# Binding a mixed surface on a bacterial single-stranded DNA-binding protein

This site on a bacterial single-stranded DNA-binding protein posed a problem of mixed chemistry. Its strands and loops placed hydrophobic side chains beside acids, amides and exposed backbone. A binder had to cover the greasy parts while offering partners to the polar groups it shielded from water.

The target sequence: MRKEQDNKPDFLRDINTAIMEELTAGGIKDNAAGLAGELKEVEEVTELCGLRFNGYLAKIETPRPRGTLDEVIVAFTDAAISKEEGDIAGFEIAIGSKVLVSGKVQTLKDFESGKVLVFILADFLAMVKNPMLQDDVALRGVIAHEPIYRTTPRGKRITDISVIVKNELTGNKCFIPCICWQEQADEVAGWQRGDTVELLGRYQSRQYEKVIDTDSGSREQRTAYEVSVQLINRKEQAGNEK

The starting 68-residue minibinder: MKISHEELLTLAFIASFLGEPKDWRILAKVLNNTPTEEDIEEFLEDLAKVPEEEFQRALKYYEVSVNR

The two are predicted to dock like this:
Amino acid sequence: MRKEQDNKPDFLRDINTAIMEELTAGGIKDNAAGLAGELKEVEEVTELCGLRFNGYLAKIETPRPRGTLDEVIVAFTDAAISKEEGDIAGFEIAIGSKVLVSGKVQTLKDFESGKVLVFILADFLAMVKNPMLQDDVALRGVIAHEPIYRTTPRGKRITDISVIVKNELTGNKCFIPCICWQEQADEVAGWQRGDTVELLGRYQSRQYEKVIDTDSGSREQRTAYEVSVQLINRKEQAGNEK
Amino acid sequence: MKISHEELLTLAFIASFLGEPKDWRILAKVLNNTPTEEDIEEFLEDLAKVPEEEFQRALKYYEVSVNR
């Protein structure tokens, strides 16, 4: 049992400590994202959702095997850009470049708009001549709230979970929206807040309509960003003393 | 040790699931056909040091990814 020391009640400190220790436990697959795609947008920025960040915010288009295109939001600094001899030298931040990106999936909340930015915080970015199809996210984290089971209008079974991972920009928590499907959704629907999970999926974007005025029935097209889960396992607690 | 390009690419893709920037750097070099003999030797030596359980986990993720 681990405890975080602060002014909170003991059981809250115990819970927060366990979550933070799980998030900081060493592991190769705690939070890893890798993708290949085409650079479509790049903007130099000095902040992300109000946090100081001197770098770039980019959108990368990643094709799925069936041809669907996902829009991936990537944040990076000059430190992530590959400078090794033998890479494509002199990476240019140019629209149309084919890139390979690795990093960590992150979220930040924009309190002005109430929207959540779901992005890859890149630690490596390189131009590649012959990219392969790649959009892979591996997470190990803690389920933040009770899973939400639902059925789409087209009859697909899904379970939404929010997975807590380390916030690399603040040192605290961030909440990764993950979607489980069909038989996997049925299983995950019975899981609990506080369960430690390991998962593999992809970062995806999807369009949806949101009713913005219930009186008039006006609707807006919005884009949701999430991790679409392919494989997920729960790490069960052992029956150990303490 | 002699290794084919396809074998090296497969190992580099598997190793990318280990999540370190160095593993992504070698993958980028292999995709660009630019790794030196020294790059390959260092990669294979480092990969041999990866604990078996971590390698099998990376391999499992690779298999799920390529069968998507």

All structures and binding effects here came from computation, not from measurement. A script made each design by mutating the best one so far, called the parent.

## The binder's tail and its helices

The Leu18Ile + Arg68Gln variant was predicted to lose affinity. The binder's terminal Arg68 had formed a salt bridge with target Asp136 and hydrogen bonds to Gln230 and the Asp135 backbone, despite the nearby positive Arg202. Neutral glutamine kept only Gln230, and the pose shifted. Binder position 18 remained marginal, making the tail the likelier cause.

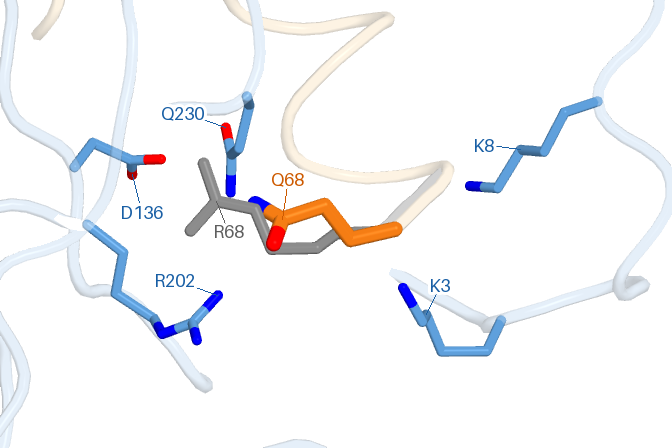
Arg68Gln near target Asp136, Arg202 and Gln230, with the old binder overlaid on the new pose (old side chain gray, new orange, target blue). Only one of the repeated predictions is pictured each time, with dashes for its possible hydrogen bonds; the discussion ignores those that don't recur across predictions.

After Phe13Val + Lys29Ile + Thr34Leu, the binder showed a large predicted loss in affinity relative to the parent. It had no reliable pose. Binder Phe13 had rested against target Met132 and Gln134, and binder Lys29 against target Glu84, while Thr34 had no steady partner. Losing a ring and a positive charge beside an acid could both have hurt.

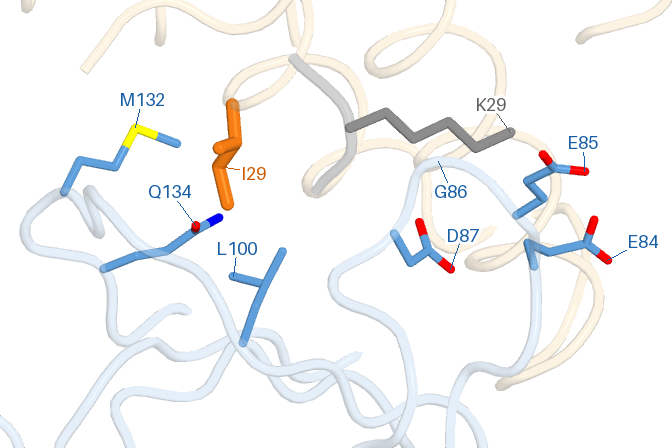
Lys29Ile, overlaid on the parent's pose, near target Glu84, Glu85 and Asp87.

Relative to the parent, Leu31Ala + Val64Leu + Arg68Gln was expected to bind far worse. The variant could not be placed with confidence. Besides changing the tail, it altered binder Leu31, whose backbone had hydrogen-bonded to target Asn130, and Val64, which had met target Leu200. Their effects could not be separated.

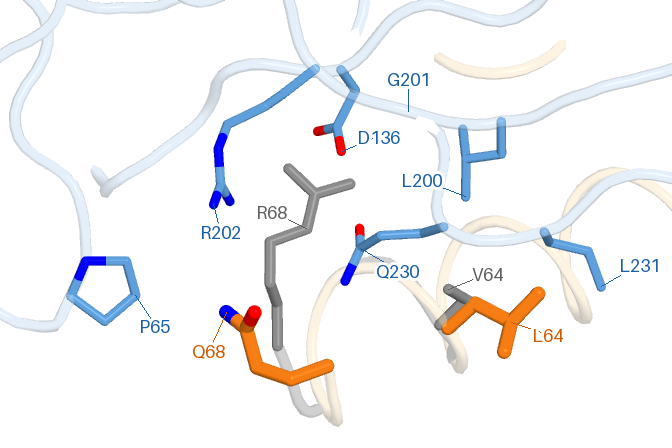
Arg68Gln and Val64Leu, overlaid on the parent's pose, near target Asp136, Leu200 and Gln230.

For Ser16His + Arg68Asn, the model expected binding to fall sharply. Again no dependable pose emerged. Binder Ser16 had only grazed target Lys29 and Gln134, so histidine may have crowded that spot, while asparagine lacked arginine's reach and charge for target Asp136.

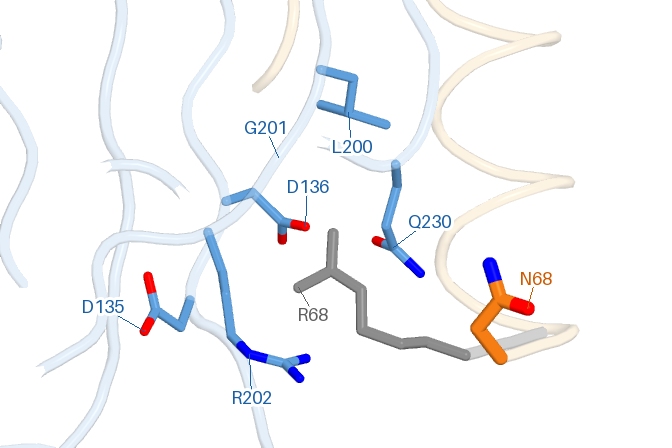
Arg68Asn, overlaid on the parent's pose, near target Asp135, Asp136 and Gln230.

According to the prediction, Phe17Pro + Ser65Glu made the binder much worse at holding the target. Binder Phe17 had covered target Asp136 and Leu200 and made a backbone hydrogen bond to target Lys29, while Ser65 had bonded to Asp136. No trustworthy pose remained, but proline could have disrupted the first helix, and glutamate could have repelled the aspartate.

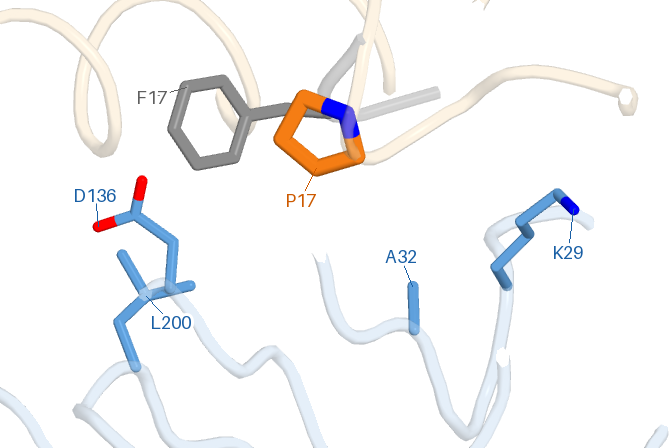
Phe17Pro beside target Lys29, Asp136 and Leu200.

## Around target Phe124 and Met132

The Pro21Arg variant gained predicted affinity and became the parent. Proline, in the binder's second helix, had only brushed target Asp123 and Phe124. Arginine lay against Phe124, a contact binder Arg25 gave up, and hydrogen-bonded to the target backbone at Ala79 and Asp123. Fuller contact with this patch probably explained the gain.

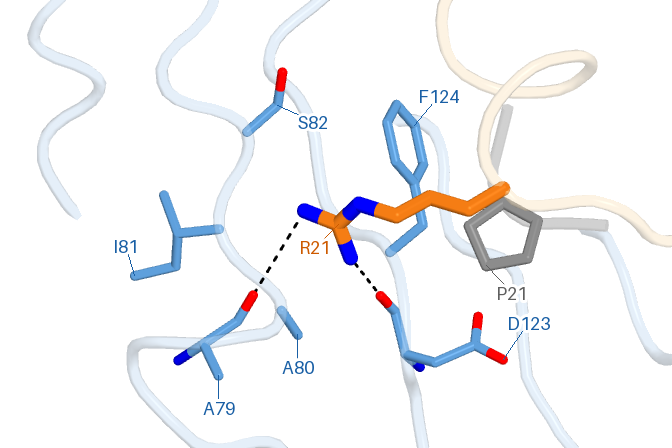
Pro21Arg beside target Ala79, Asp123 and Phe124.

After Phe13His + Glu52Asp, the binder showed a computed gain in affinity over the parent, and both mutations were carried forward. Binder His13 kept target Met132 but lost Gln134, and position 52 had no steady contact before or after. A more polar ring may have suited these surroundings, but the contacts did not explain the gain.

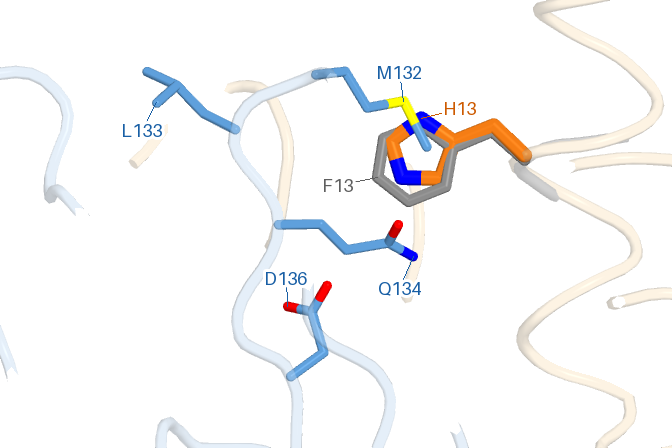
Phe13His beside target Met132, Gln134 and Asp136.

Relative to the parent, Arg21Val + Leu27Tyr + Asn33Asp was predicted to bind better, and it became the new parent. Binder Val21 gave up arginine's hydrogen bonds but nestled against target Asp123 and Phe124. Tyr27 kept target Leu100 and traded Met132 for a hydrogen bond to Gln134, while Asp33 had no steady partner.

As the pose shifted, binder Leu9 reached target Met132, Ser16 bonded to Gln134, and Leu31 met Leu100 while losing its backbone bond to Asn130. Tyrosine's ring and hydroxyl plausibly suited this mixed patch, though no mutation was isolated.

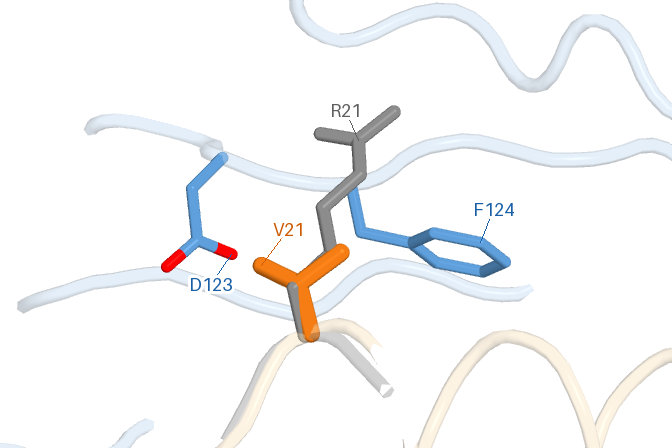
Arg21Val beside target Asp123 and Phe124, with the old binder overlaid on the new pose.

## The binder's first loop and second helix

For Gly19Trp, the model expected binding to fall. Glycine had scarcely met target Lys29 and Ala32, whereas tryptophan leaned on Lys29. Contacts were also gained elsewhere, so they did not explain the loss. The binder's loop may have needed glycine's backbone freedom.

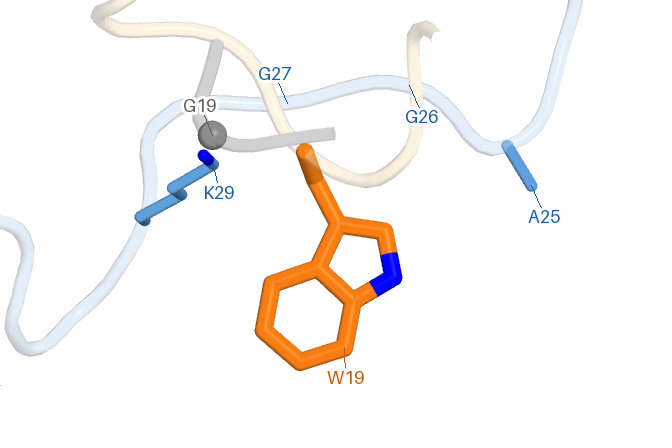
Gly19Trp near target Gly27 and Lys29, with the old binder overlaid on the new pose.

According to the prediction, Ala28Leu made the binder far worse at holding the target. Alanine had sat against target Phe124, and leucine additionally reached Glu85, Leu100, Ala126 and Val128. However, hydrogen bonds vanished between binder Ser16 and target Gln134, and between binder Asn32 and the target's Met127 backbone. The extra bulk probably wedged apart a close fit.

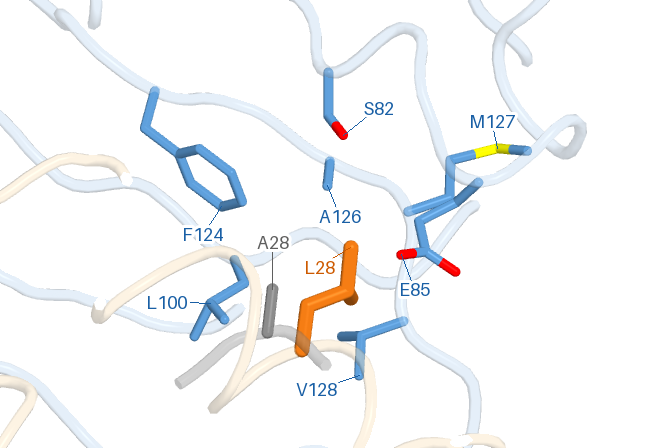
Ala28Leu among target Leu100, Phe124, Ala126 and Val128.

The Gly19Ala + Glu63Leu variant lost modelled affinity. Binder Ala19 touched target Lys29 and made a backbone hydrogen bond with Gly27, but binder Val21 left target Asp123 and Phe124. Position 63 had no steady contact either way. This fitted a preference for glycine in the loop, although Glu63Leu could have contributed.

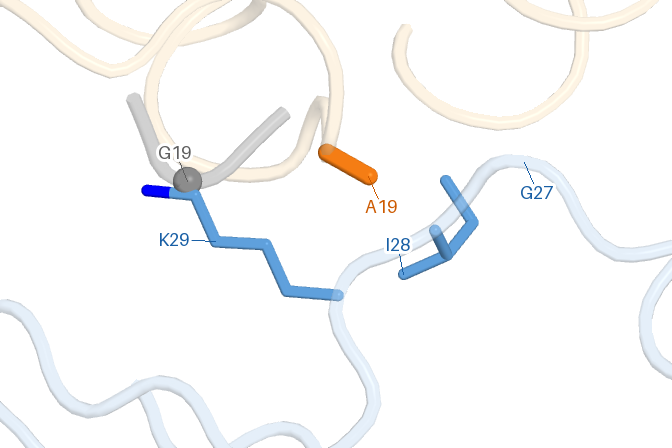
Gly19Ala near target Gly27, Ile28 and Lys29, with the old binder overlaid on the new pose.

After Leu18Val + Glu20Val, the binder was expected to have much less affinity than the parent. Both original residues had only skimmed target Lys29. Val18 still did, Val20 did not, and binder Arg68 lost its packing against target Arg202. Such modest changes did not explain so large a drop. Branched valines may have strained the helix end and loop.

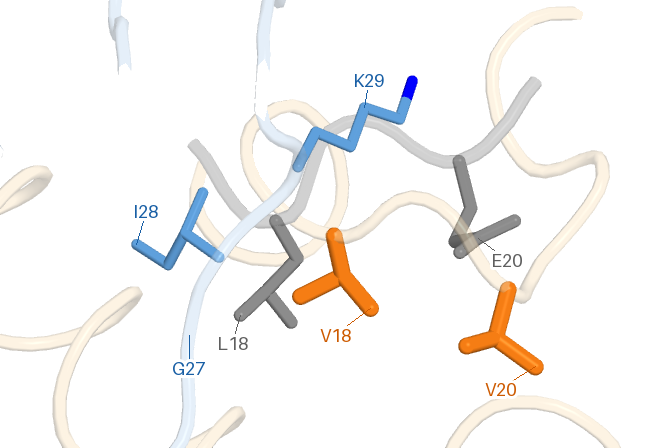
Leu18Val and Glu20Val near target Gly27, Ile28 and Lys29.

## The strands carrying target Ser102 and Asp136

Relative to the parent, Trp24Thr + Arg68Glu was computed to bind far worse. Binder Trp24 had spanned target Gly34, Leu100, Ser102 and Phe124. Threonine hydrogen-bonded to Ser102 but no longer reached Gly34. Binder Glu68 lost the salt bridge to target Asp136, retaining only packing with Gln230. The pose shifted, and binder Ser16 and Tyr27 lost their bonds to target Gln134. Reduced coverage and reversed charge were both plausible causes.

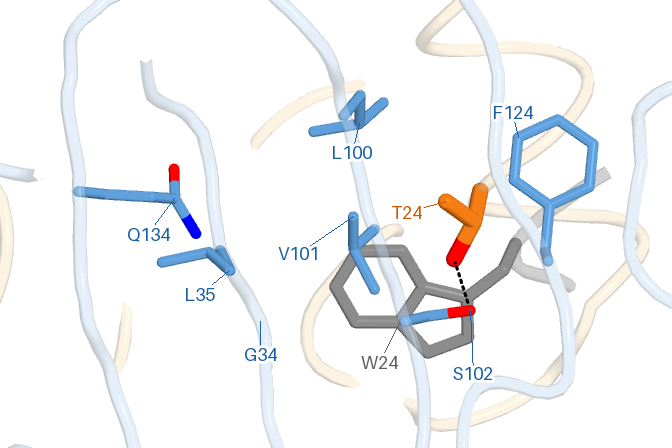
Trp24Thr beside target Gly34, Leu100, Ser102 and Phe124.

For Trp24Gln + Ser65Glu, the model expected binding to fall steeply. In a shifted pose, binder Gln24 kept target Ser102 and Phe124 but lost Gly34 and Leu100, suggesting that this surface favored a broad ring. Binder Glu65 bonded to the target backbone at Gln134 and Asp135, but put a negative charge beside Asp136, serine's former partner.

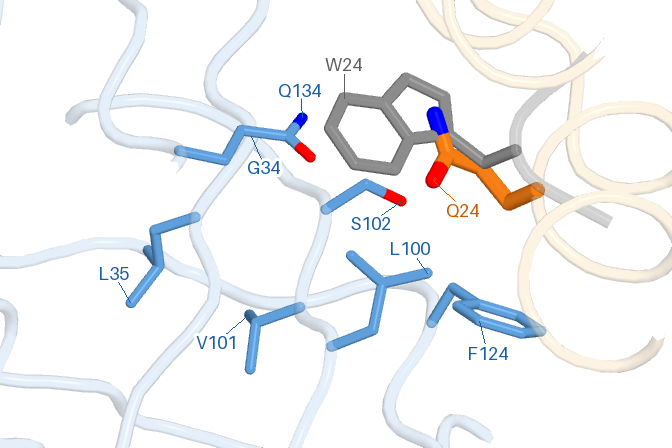
Trp24Gln beside target Gly34, Leu100, Ser102 and Phe124.

## Around target Ile28 and Glu198

According to the prediction, Glu20Asp + Asp52Tyr + Arg57Glu left the binder much worse at holding the target. Binder position 57 still touched target Ile28, but its salt bridge with Glu198 became a pairing of like charges. That repulsion may have outweighed Tyr52's new contacts with target Asn16, Ile19 and Met20. Binder Asp20 had no steady partner.

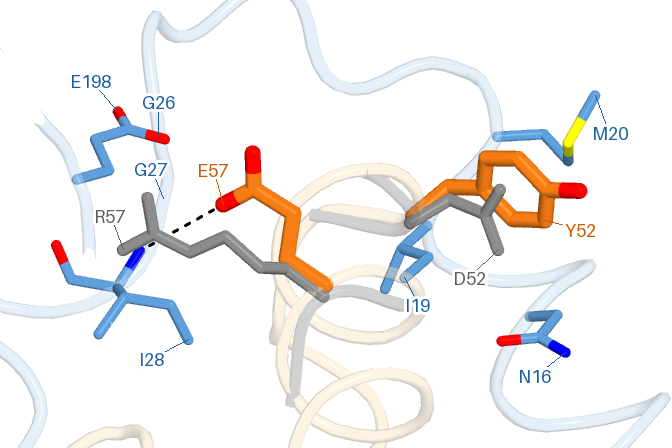
Arg57Glu and Asp52Tyr with target Asn16, Ile19, Met20, Ile28 and Glu198.

The Leu18Ala + Tyr27Ala + Arg57Glu variant suffered a large loss of predicted affinity. Binder Glu57 again faced target Glu198, while Ala27 lost the bond to target Gln134 and hardly reached Leu100. Binder position 18 stayed peripheral. The pose shifted, taking binder Leu9 and His13 off target Met132. Repulsion and lost packing probably shared the blame.

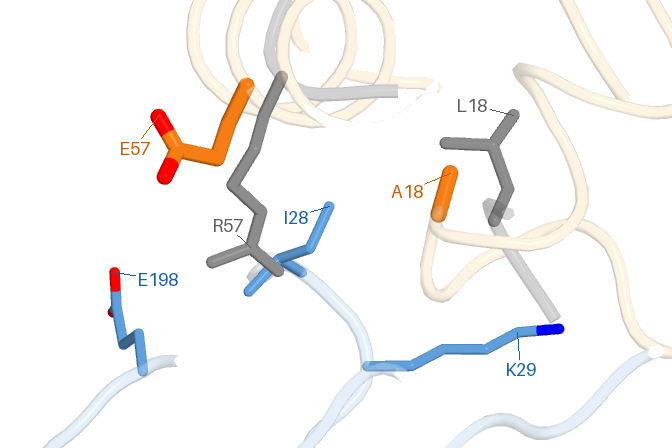
Arg57Glu and Leu18Ala with target Ile28, Lys29 and Glu198.

## The whole interface

The best design carried Phe13His + Pro21Val + Leu27Tyr + Asn33Asp + Glu52Asp. It was predicted to bind far better than the start, with a confidently modelled interface.

Its sequence: MKISHEELLTLAHIASFLGEVKDWRIYAKVLNDTPTEEDIEEFLEDLAKVPDEEFQRALKYYEVSVNR

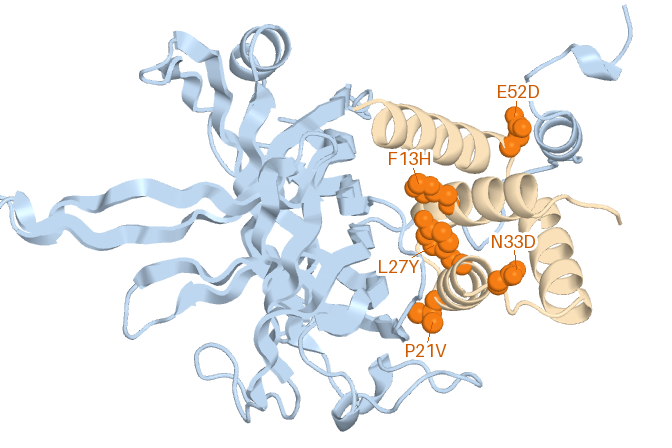
The final complex, with the target pale blue, the binder pale orange and side chains that differ from the start as orange spheres.

The predictions favored close coverage of target Leu100 and Phe124 by the binder's second helix: a broad aromatic at 24, a small alanine at 28, and valine or arginine rather than proline at 21. In the best design, binder Tyr27 and Ser16 supplied hydrogen bonds to target Gln134, Leu9, His13 and Leu31 covered target Met132, and Asn32 bonded to the target backbone.

Elsewhere, the favored designs kept hydrophobic binder Phe17, Tyr61 and Val64 against target Leu200. They answered the target's acids with binder Arg57 at Glu198, and Arg68 plus neutral Ser65 at Asp136.

The predictions argued against bulk at binder position 28 and against replacing Gly19, even when contacts were added. On the less direct evidence of combined mutations, they also disfavored shrinking Trp24, removing Arg68's positive charge, or placing acids at 57, 65 or 68.